Mutating an antibody Fv against an HK97 gp10 family phage protein

An aspartate in a target loop stood out at this site, because heavy-chain and light-chain residues of the starting antibody converged on it. The target was an HK97 gp10 family protein from an uncultured Caudovirales phage.

Target sequence: MANDITMNVNIKNTISSSLAKIQKKLDALPKEAFNEFVKETPIRSGNARRNTKLVGDEIRANYPYAKRLDEGYSQQSPDGMVKPTEAFLQKRMKQILRGK

Starting Fv: VH: EVQLQQSGPELVQPGASVKISCKTSGYTLTNPYMHWVKQSHGKSLEWIGGIYVVNGKPSYKQSFKDKATLTVDKSSSTAYMELNSLTSEDSAVYYCATLRTSYWGQGTLVTVSA VL: DILLTQSPAILSVSPGERVSFSCRASQSVSSYLHWFQQRINGSPRLLIEYASNLASGIPSRFSGSGSGTDFTLTINSVESEDIADYYCQQRRQFPITFGSGTKLEIK

This is the structural model for those sequences.
């Protein structure tokens, strides 16, 4: 009786592929945020920018006056660095979730 | 919850000075920059200046440098703006505000009468 | 100083209509353009931050768009409580500046 059937099912999960693209864009966000943070850091002698680093998912502004720059002390950056970077991330997250 | 409570309305004569207070509650060291904004009747908002409350260093819009003096008393969590040599052009509502985080006082009406 | 020019000075619309407010900056402010509502005898109230970010507690009928020098605030279905003056503000640099305002009236 030749009624035995062997079926090899090879299903590609297109949802998984779409999630992988989204995840890759999400994984790039810390670097994008770092670049925005550095862009928002006031230029004077370059010291603040040189002492701003990305370590893993953490942006570190390692200089004595970082806190007051972030609070709007500099004429070049009334909103500091953190708040504009957060706004950039919110906008970027919405774009990524829309497939952009 | 941050609240900004300003002193009450002022009716003053030309040439006098007035000192407006802005007492903060719930204010933390994370938002220590206080701004002051003028609104004349029927006119837009105009930034006067701001003060970094940690060290008391003020900054001013150029047009207000000789008009306004900003100070802070950290022990009472109160910011002050003094307006000198008042004229009718100084009659307005004055706001204190944390512009970066958008907390605004209720406004203080200053009326300079003839 | 960065000049913010708002137009028109007065908008008069019927309830339920879509309305848009314009703010133009004399130089790029990137996305550092914020929108405020001020009702009669009230303090300014933040509506939109950084051009398009809706502030906490603000109804979703409000939205913002733009970057650089041209910005728009939109109310997609005007309600009677929206009677107010509307101001744009830039915080790209000091001095902080505001637009001249647009008054919204309901027919």
């Amino acid at each position: 009786m030749a009624n035995d059937i062997t079926m090899n099912v090879n299903i590609k999960n297109t949802i998984s592929s779409s999630l992988a693209k989204i995840q890759k864009k999400l994984d790039a966000l810390p670097k994008e945020a770092f670049n925005e943070f550095v862009k928002e850091t006031p230029i004077r002698s370059g010291n603040a920018r040189r002492n701003t680093k990305l370590v893993g998912d953490e942006i570190r502004a390692n200089y004595p006056y970082a806190k007051r720059l972030d609070e709007g002390y500099s004429q070049q950056s009334p909103d500091g660095m953190v708040k504009p970077t957060e706004a950039f991330l919110q906008k970027r997250m919405k774009q990524i979730l829309r497939g952009k | 919850e941050v609240q900004l409570q300003q002193s009450g309305p002022e009716l003053v004569q030309p040439g006098a000075s007035v000192k407006i207070s802005c007492k903060t509650s719930g204010y933390t060291l994370t938002n220590p920059y206080m701004h002051w904004v003028k609104q004349s009747h029927g006119k837009s908002l105009e930034w006067i200046g701001g003060i970094y409350v940690v060290n008391g260093k003020p900054s001013y819009k150029q047009s207000f440098k000789d008009k306004a003096t900003l100070t802070v008393d950290k022990s009472s969590s109160t910011a002050y703006m003094e307006l000198n040599s008042l004229t009718s052009e100084d009659s307005a509502v004055y706001y204190c505000a944390t512009l970066r985080t958008s907390y605004w006082g209720q406004g203080t009406l200053v009326t300079v009468s003839a | 100083d960065i000049l913010l020019t708002q137009s028109p000075a007065i908008l008069s619309v019927s309830p339920g209509e879509r309305v848009s407010f314009s703010c133009r900056a004399s130089q790029s402010v990137s996305s550092y353009l914020h929108w405020f509502q001020q009702r009669i005898n009230g303090s300014p109230r933040l509506l939109i931050e950084y051009a398009s970010n809706l502030a906490s507690g603000i109804p979703s009928r409000f939205s913002g768009s733009g970057s650089g020098t041209d910005f728009t605030l939109t109310i997609n279905s005007v309600e009677s409580e929206d009677i107010a003056d509307y101001y744009c503000q830039q915080r790209r640099q000091f001095p902080i500046t505001f637009g001249s305002g647009t008054k919204l009236e309901i027919k």

That aspartate, Asp79, lay between helical stretches carrying Arg68, Asp70 and Glu71 on one side and Lys83 through Lys91 on the other. Numbering is sequential along each chain. All structures and binding changes described here were computed, not measured.

1. Heavy-chain Leu29Ile + Tyr52Leu ranked about level with the start and was not kept. In CDR-H2, Tyr52 had lain against target Arg68, Glu71 and Tyr73 and hydrogen-bonded to Glu71, which leucine only grazed. Position 29 made no lasting contact. New hydrogen bonds elsewhere may have offset the lost ring.

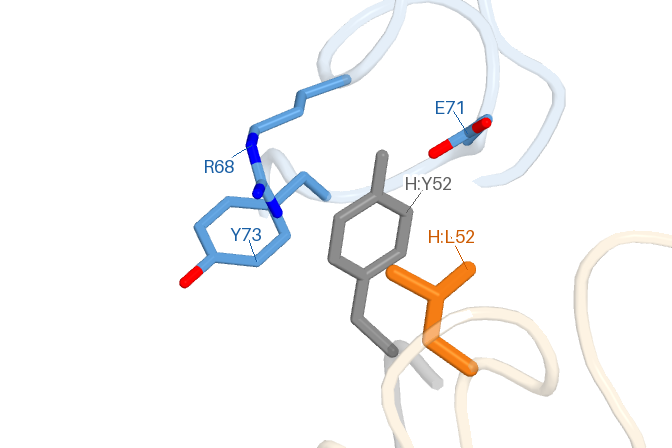
Heavy-chain Tyr52Leu, with the old side chain gray, the new one orange, and target Arg68, Glu71 and Tyr73 blue. Dashes in these pictures mark polar contacts in a single prediction; the text follows the consensus of the predictions, so the two can differ.

2. Heavy-chain Tyr33Phe + light-chain Glu49Arg ranked far lower. Tyr33 had rested on target Gly72, and framework Glu49 had formed a salt bridge with target Lys83. The complex could not be modelled reliably, so repulsion between arginine and that lysine is only a plausible cause.

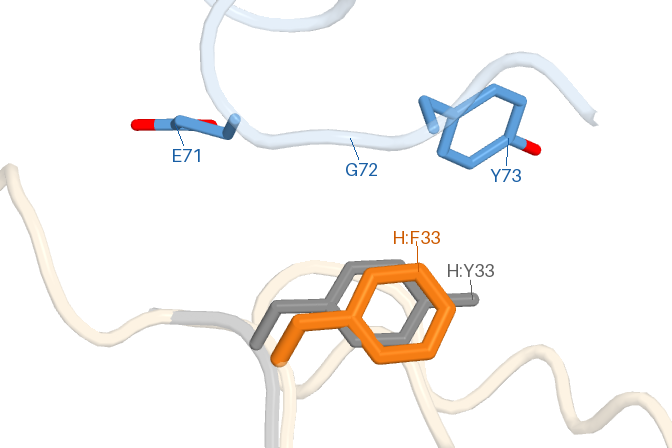
Heavy-chain Tyr33Phe beside target Glu71, Gly72 and Tyr73.

3. Heavy-chain Tyr33Arg + light-chain Tyr32Lys greatly outperformed the start in silico and became the best design so far. Arg33 replaced packing on target Gly72 with a hydrogen bond to its backbone. Lys32 formed a salt bridge with target Glu40, where tyrosine had hydrogen-bonded while also touching Pro84. Both cations probably suited this acidic stretch of surface.

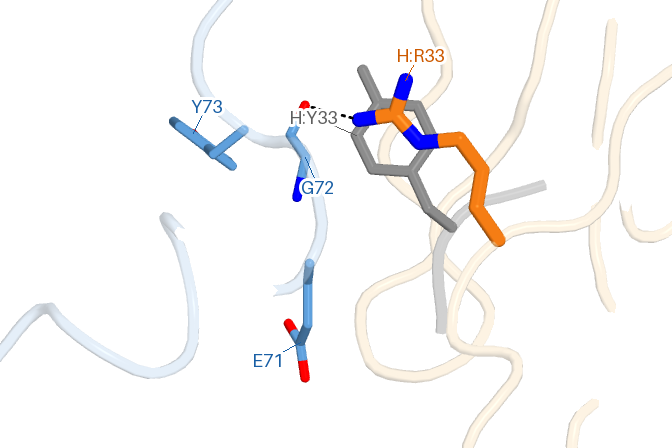
Heavy-chain Tyr33Arg beside target Glu71, Gly72 and Tyr73.

4. Light-chain Tyr50Ile + Phe94Tyr was far inferior by the score to the new best. Tyr50 had hydrogen-bonded to target Asp79 and covered Lys83, Pro84 and Ala87, while Phe94 had lain on Gln75 and Pro78. No dependable structure emerged, though isoleucine offers neither tyrosine's hydroxyl nor its flat face.

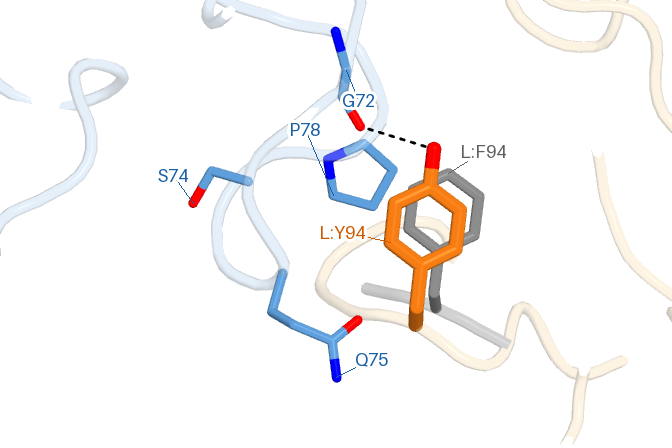
Light-chain Phe94Tyr near target Gly72, Ser74, Gln75 and Pro78.

5. Heavy-chain Asn55Asp + Arg100Tyr left predicted affinity about unchanged and was set aside. In CDR-H3, tyrosine lost arginine's hydrogen bonds to the backbone of target Asp70 and Asp79 but still leaned on Asp79 and Lys83, suggesting those bonds were dispensable. Neither residue at 55 engaged the target steadily.

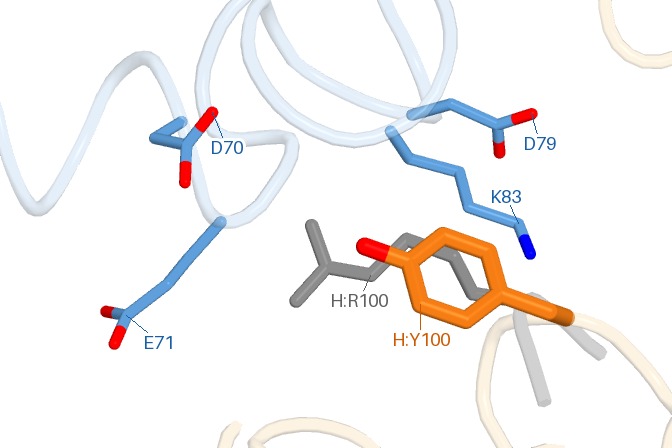
Heavy-chain Arg100Tyr with target Asp70, Glu71, Asp79 and Lys83.

6. With light-chain Tyr50Arg + Arg92Tyr, predicted affinity was far lower. The mutations removed the ring lying on the target helix and the arginine bonded to the backbone of target Gln76. Placement of the Fv was uncertain, but a cation near target Lys83 may have compounded the ring's loss.

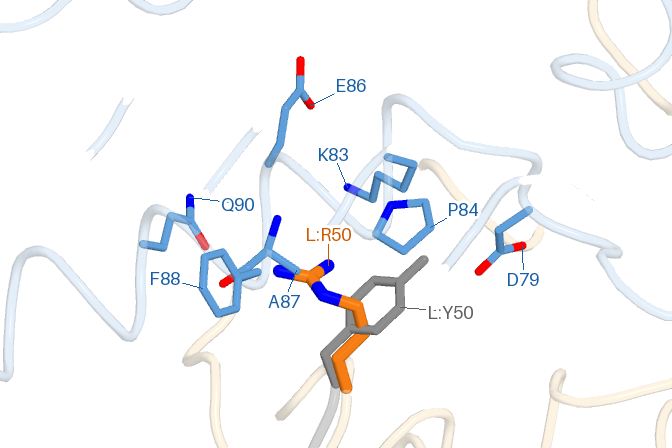
Light-chain Tyr50Arg, laid onto the earlier design's pose, near target Asp79, Lys83, Pro84 and Ala87.

7. Heavy-chain Tyr52Lys + light-chain Asn53Arg underperformed severely in silico. Tyr52 had contacted target Glu71 and Tyr73, and Asn53 had hydrogen-bonded to Gln90 and the Ala87 backbone. Added positive charge near target Arg68 and Lys91 may have been unfavorable, although there was no trustworthy model to show it.

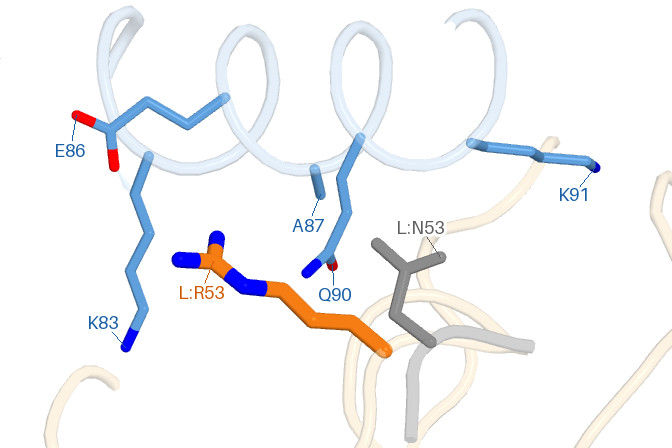
Light-chain Asn53Arg near target Ala87, Gln90 and Lys91.

8. Light-chain Tyr50Trp + Arg92Leu ranked lower. Tryptophan preserved the helix packing and its backbone bonded to target Lys91, but the hydrogen bond to Asp79 disappeared, as did the bridge from light-chain Glu49 to Lys83. Leucine gave up the bond to target Gln76. Bulk apparently could not replace these polar contacts.

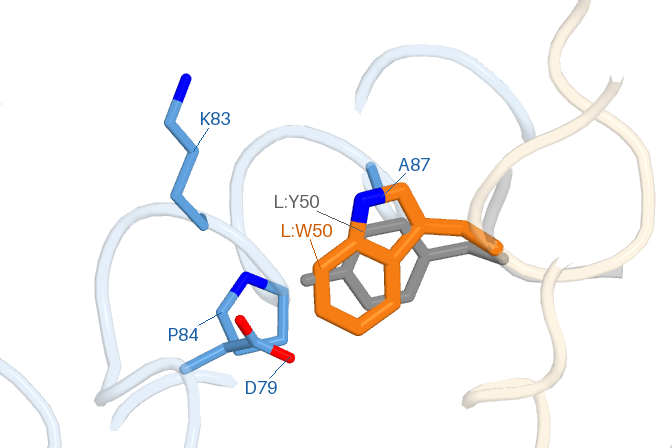
Light-chain Tyr50Trp with target Asp79, Lys83, Pro84 and Ala87.

9. Heavy-chain Tyr52Gly + light-chain Arg91Gly was inferior by the score. Position 52 lost most of its contact with target Glu71 and Tyr73, and position 91 lost its salt bridge to Asp79. Either loss, or the flexibility glycine brings to loops, could have been responsible.

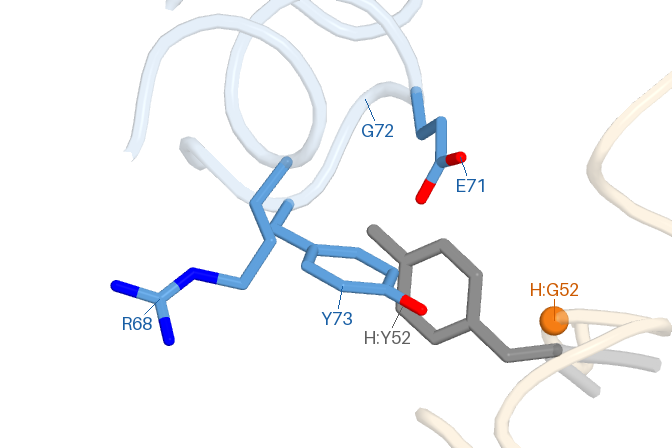
Heavy-chain Tyr52Gly near target Arg68, Glu71, Gly72 and Tyr73.

10. Heavy-chain Arg100Lys + light-chain Ser31Trp roughly tied with the best design so far and was not adopted. Lysine reproduced arginine's contacts. Where serine had only brushed target Lys91, tryptophan spread over Pro84, Ala87, Phe88 and Lys91. The contacts do not explain why this brought no gain.

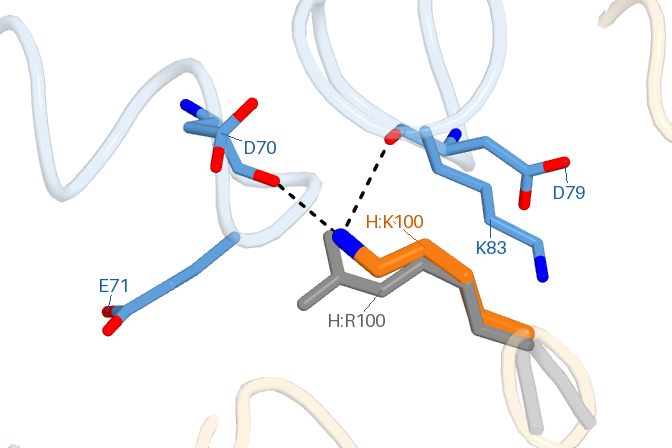
Heavy-chain Arg100Lys with target Asp70, Glu71, Asp79 and Lys83.

11. Light-chain Ser52Asp + Asn53Asp lowered predicted affinity. Both CDR-L2 aspartates formed salt bridges with target Lys91, but Asn53's hydrogen bonds to Ala87 and Gln90 were gone. Sharing a lysine may not have repaid that loss and the cost of desolvating adjacent carboxylates.

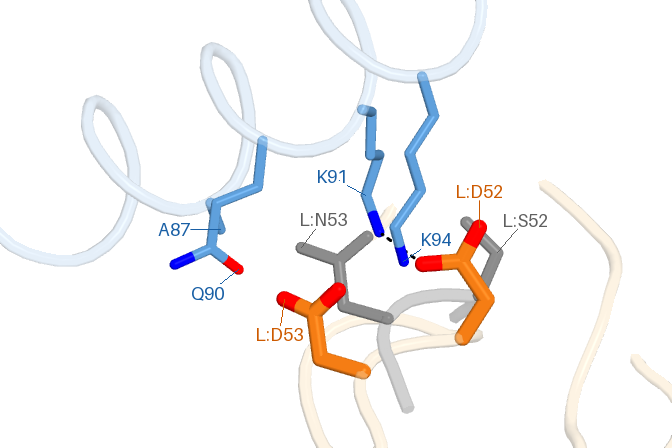
Light-chain Ser52Asp + Asn53Asp beside target Ala87, Gln90, Lys91 and Lys94.

12. Heavy-chain Arg100Lys + light-chain Lys32Tyr underperformed in silico. Restoring tyrosine traded the salt bridge with target Glu40 for a hydrogen bond and packing, while Lys100 kept its bonds to the target backbone but left Lys83. Since Lys100 was tolerated in design 10, losing Lys32 was the likelier cause.

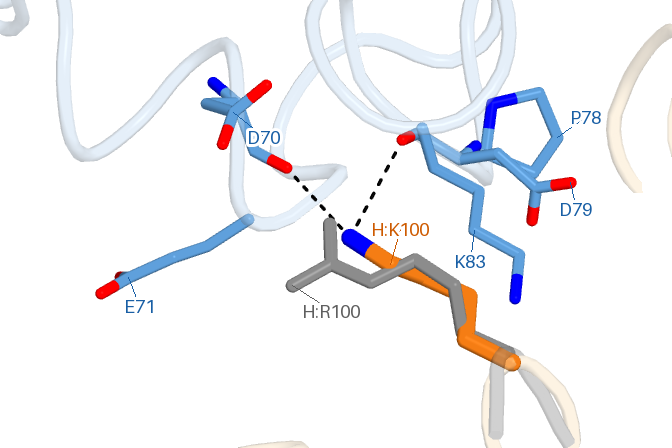
Heavy-chain Arg100Lys near target Asp70, Pro78, Asp79 and Lys83.

13. Light-chain Tyr50Leu + Phe94Leu ranked far lower. The aromatic rings that had met target Pro84 and Pro78 were both removed, and no convincing binding mode remained. Proline stacks well on aromatic faces, which branched leucine probably mimicked poorly.

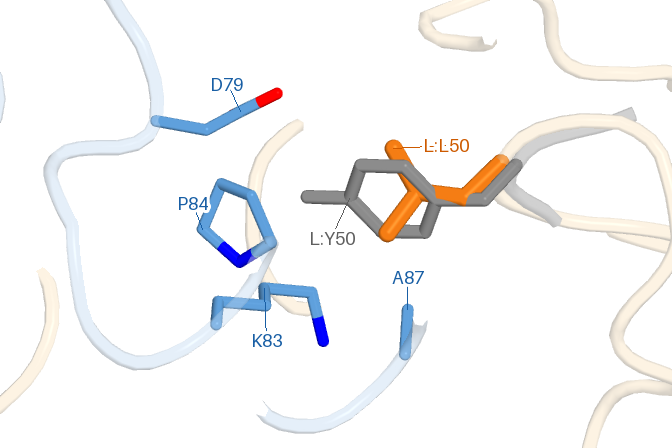
Light-chain Tyr50Leu with target Asp79, Lys83, Pro84 and Ala87.

14. Predicted affinity fell sharply with light-chain Leu54Ile + Arg91Tyr. Position 54 stayed out of the interface. Tyr91 lay against target Pro78 and Asp79 but could not retain the salt bridge. That loss probably mattered most, even though heavy-chain Arg100 now paired with Asp79.

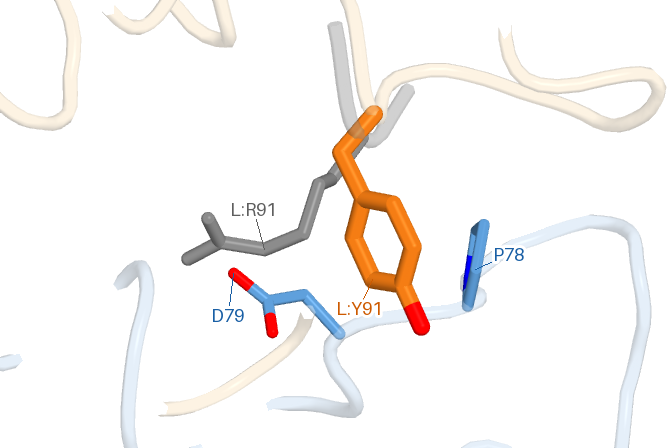
Light-chain Arg91Tyr beside target Pro78 and Asp79.

15. Heavy-chain Pro58Thr + light-chain Phe94Trp ranked higher and was carried forward. Tryptophan kept phenylalanine's contacts with target Gln75 and Pro78 and added hydrogen bonds to Gln75 and the Gly72 backbone. The indole NH, a donor phenylalanine lacks, plausibly helped. Position 58 made no stable contact, though an effect on loop shape remained possible.

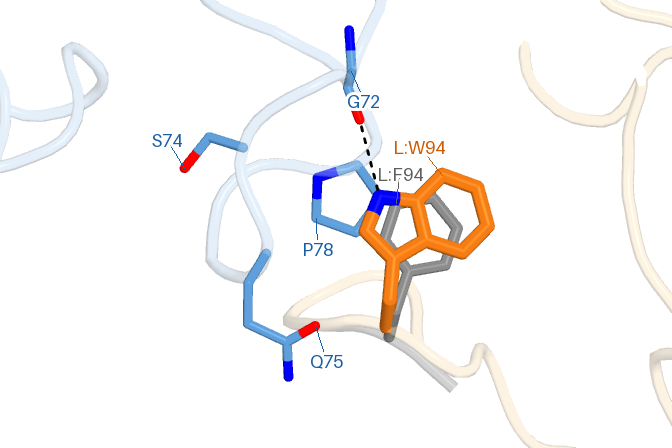
Light-chain Phe94Trp near target Gly72, Ser74, Gln75 and Pro78.

16. Heavy-chain Tyr52His + Asn55Asp was superior by the score and became the best design so far. Position 52 shifted from target Glu71 to Tyr73, Asp55 gained a salt bridge with Arg68, and heavy-chain Arg33 picked up contacts with Gly72 and Tyr73. Asp55 had found no partner in design 5, so the smaller histidine may have helped it reach Arg68.

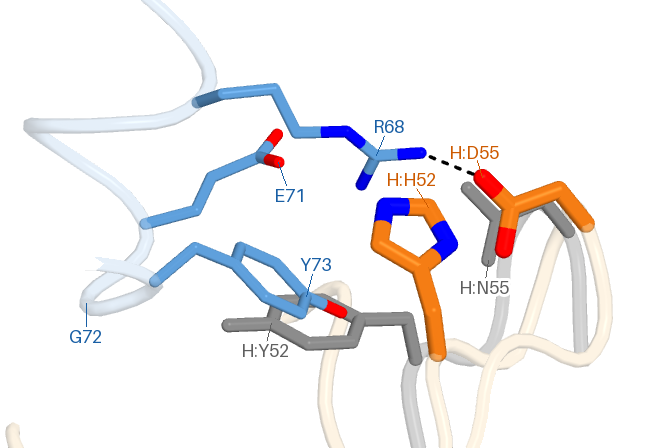
Heavy-chain Tyr52His + Asn55Asp with target Arg68, Glu71, Gly72 and Tyr73.

17. Heavy-chain Val54Gly + Arg100Tyr made little difference to the ranking and was dropped. Position 54 had no persistent partner. Arg100 had been salt-bridged to target Asp70 and resting on Asp79, whereas Tyr100 engaged Lys83 through packing and a backbone hydrogen bond, apparently an even exchange.

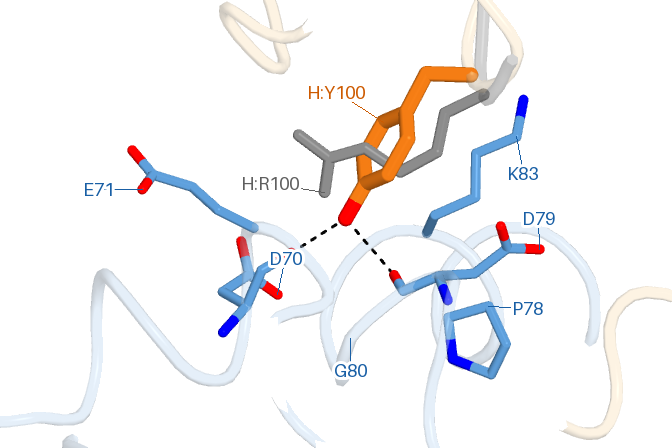
Heavy-chain Arg100Tyr near target Asp70, Asp79, Gly80 and Lys83.

18. Heavy-chain Val53Thr + Arg100Tyr performed on a par with the best design so far in silico and did not replace it. Position 53 remained outside the interface, and Tyr100 again exchanged target Asp70 and Asp79 for Lys83, reinforcing the impression of a permissive position.

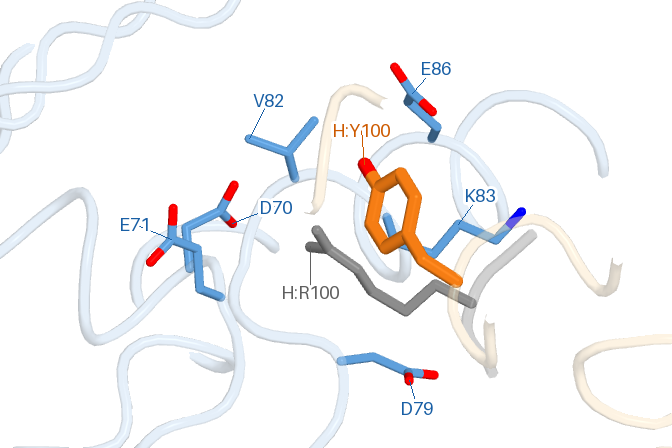
Heavy-chain Arg100Tyr near target Asp70, Asp79, Lys83 and Glu86.

Design 16 was the best overall, ranking far higher than the start, with a confidently predicted interface. It carried heavy-chain Tyr33Arg + Tyr52His + Asn55Asp + Pro58Thr and light-chain Tyr32Lys + Phe94Trp.

Final Fv: VH: EVQLQQSGPELVQPGASVKISCKTSGYTLTNPRMHWVKQSHGKSLEWIGGIHVVDGKTSYKQSFKDKATLTVDKSSSTAYMELNSLTSEDSAVYYCATLRTSYWGQGTLVTVSA VL: DILLTQSPAILSVSPGERVSFSCRASQSVSSKLHWFQQRINGSPRLLIEYASNLASGIPSRFSGSGSGTDFTLTINSVESEDIADYYCQQRRQWPITFGSGTKLEIK

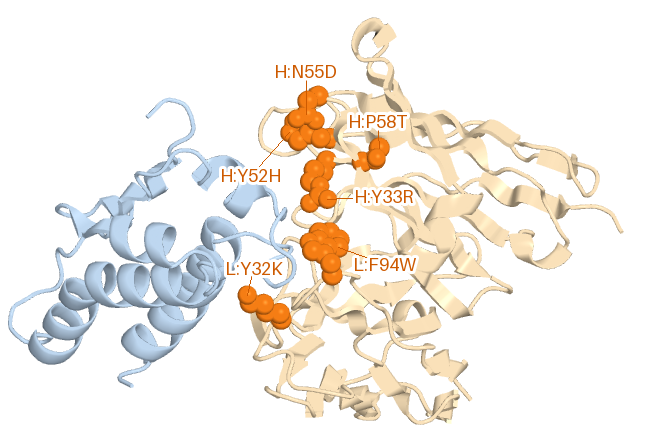
The whole final complex, with the target pale blue, the binder pale orange and side chains that differ from the start as orange spheres.

Because mutations came in pairs, preferences at single positions remain inferences. The predictions favored a light-chain core around target Asp79, with Arg91 supplying the countercharge and Tyr50 offering a hydroxyl while its ring covered the helix at Pro84. Around it, they favored light-chain Lys32 opposite target Glu40, Glu49 opposite Lys83, neutral Asn53 beside Gln90, and Trp94 as an aromatic donor over the loop from Gly72 to Pro78.

On the heavy chain, they favored Arg33 at the target Gly72 backbone, and His52 together with Asp55 at target Tyr73 and Arg68, while position 100 accepted arginine, lysine or tyrosine. The predictions argued against replacing light-chain Tyr50 or Arg91, placing cations beside the target's basic residues, and trading established hydrogen bonds for bulk or clustered acids.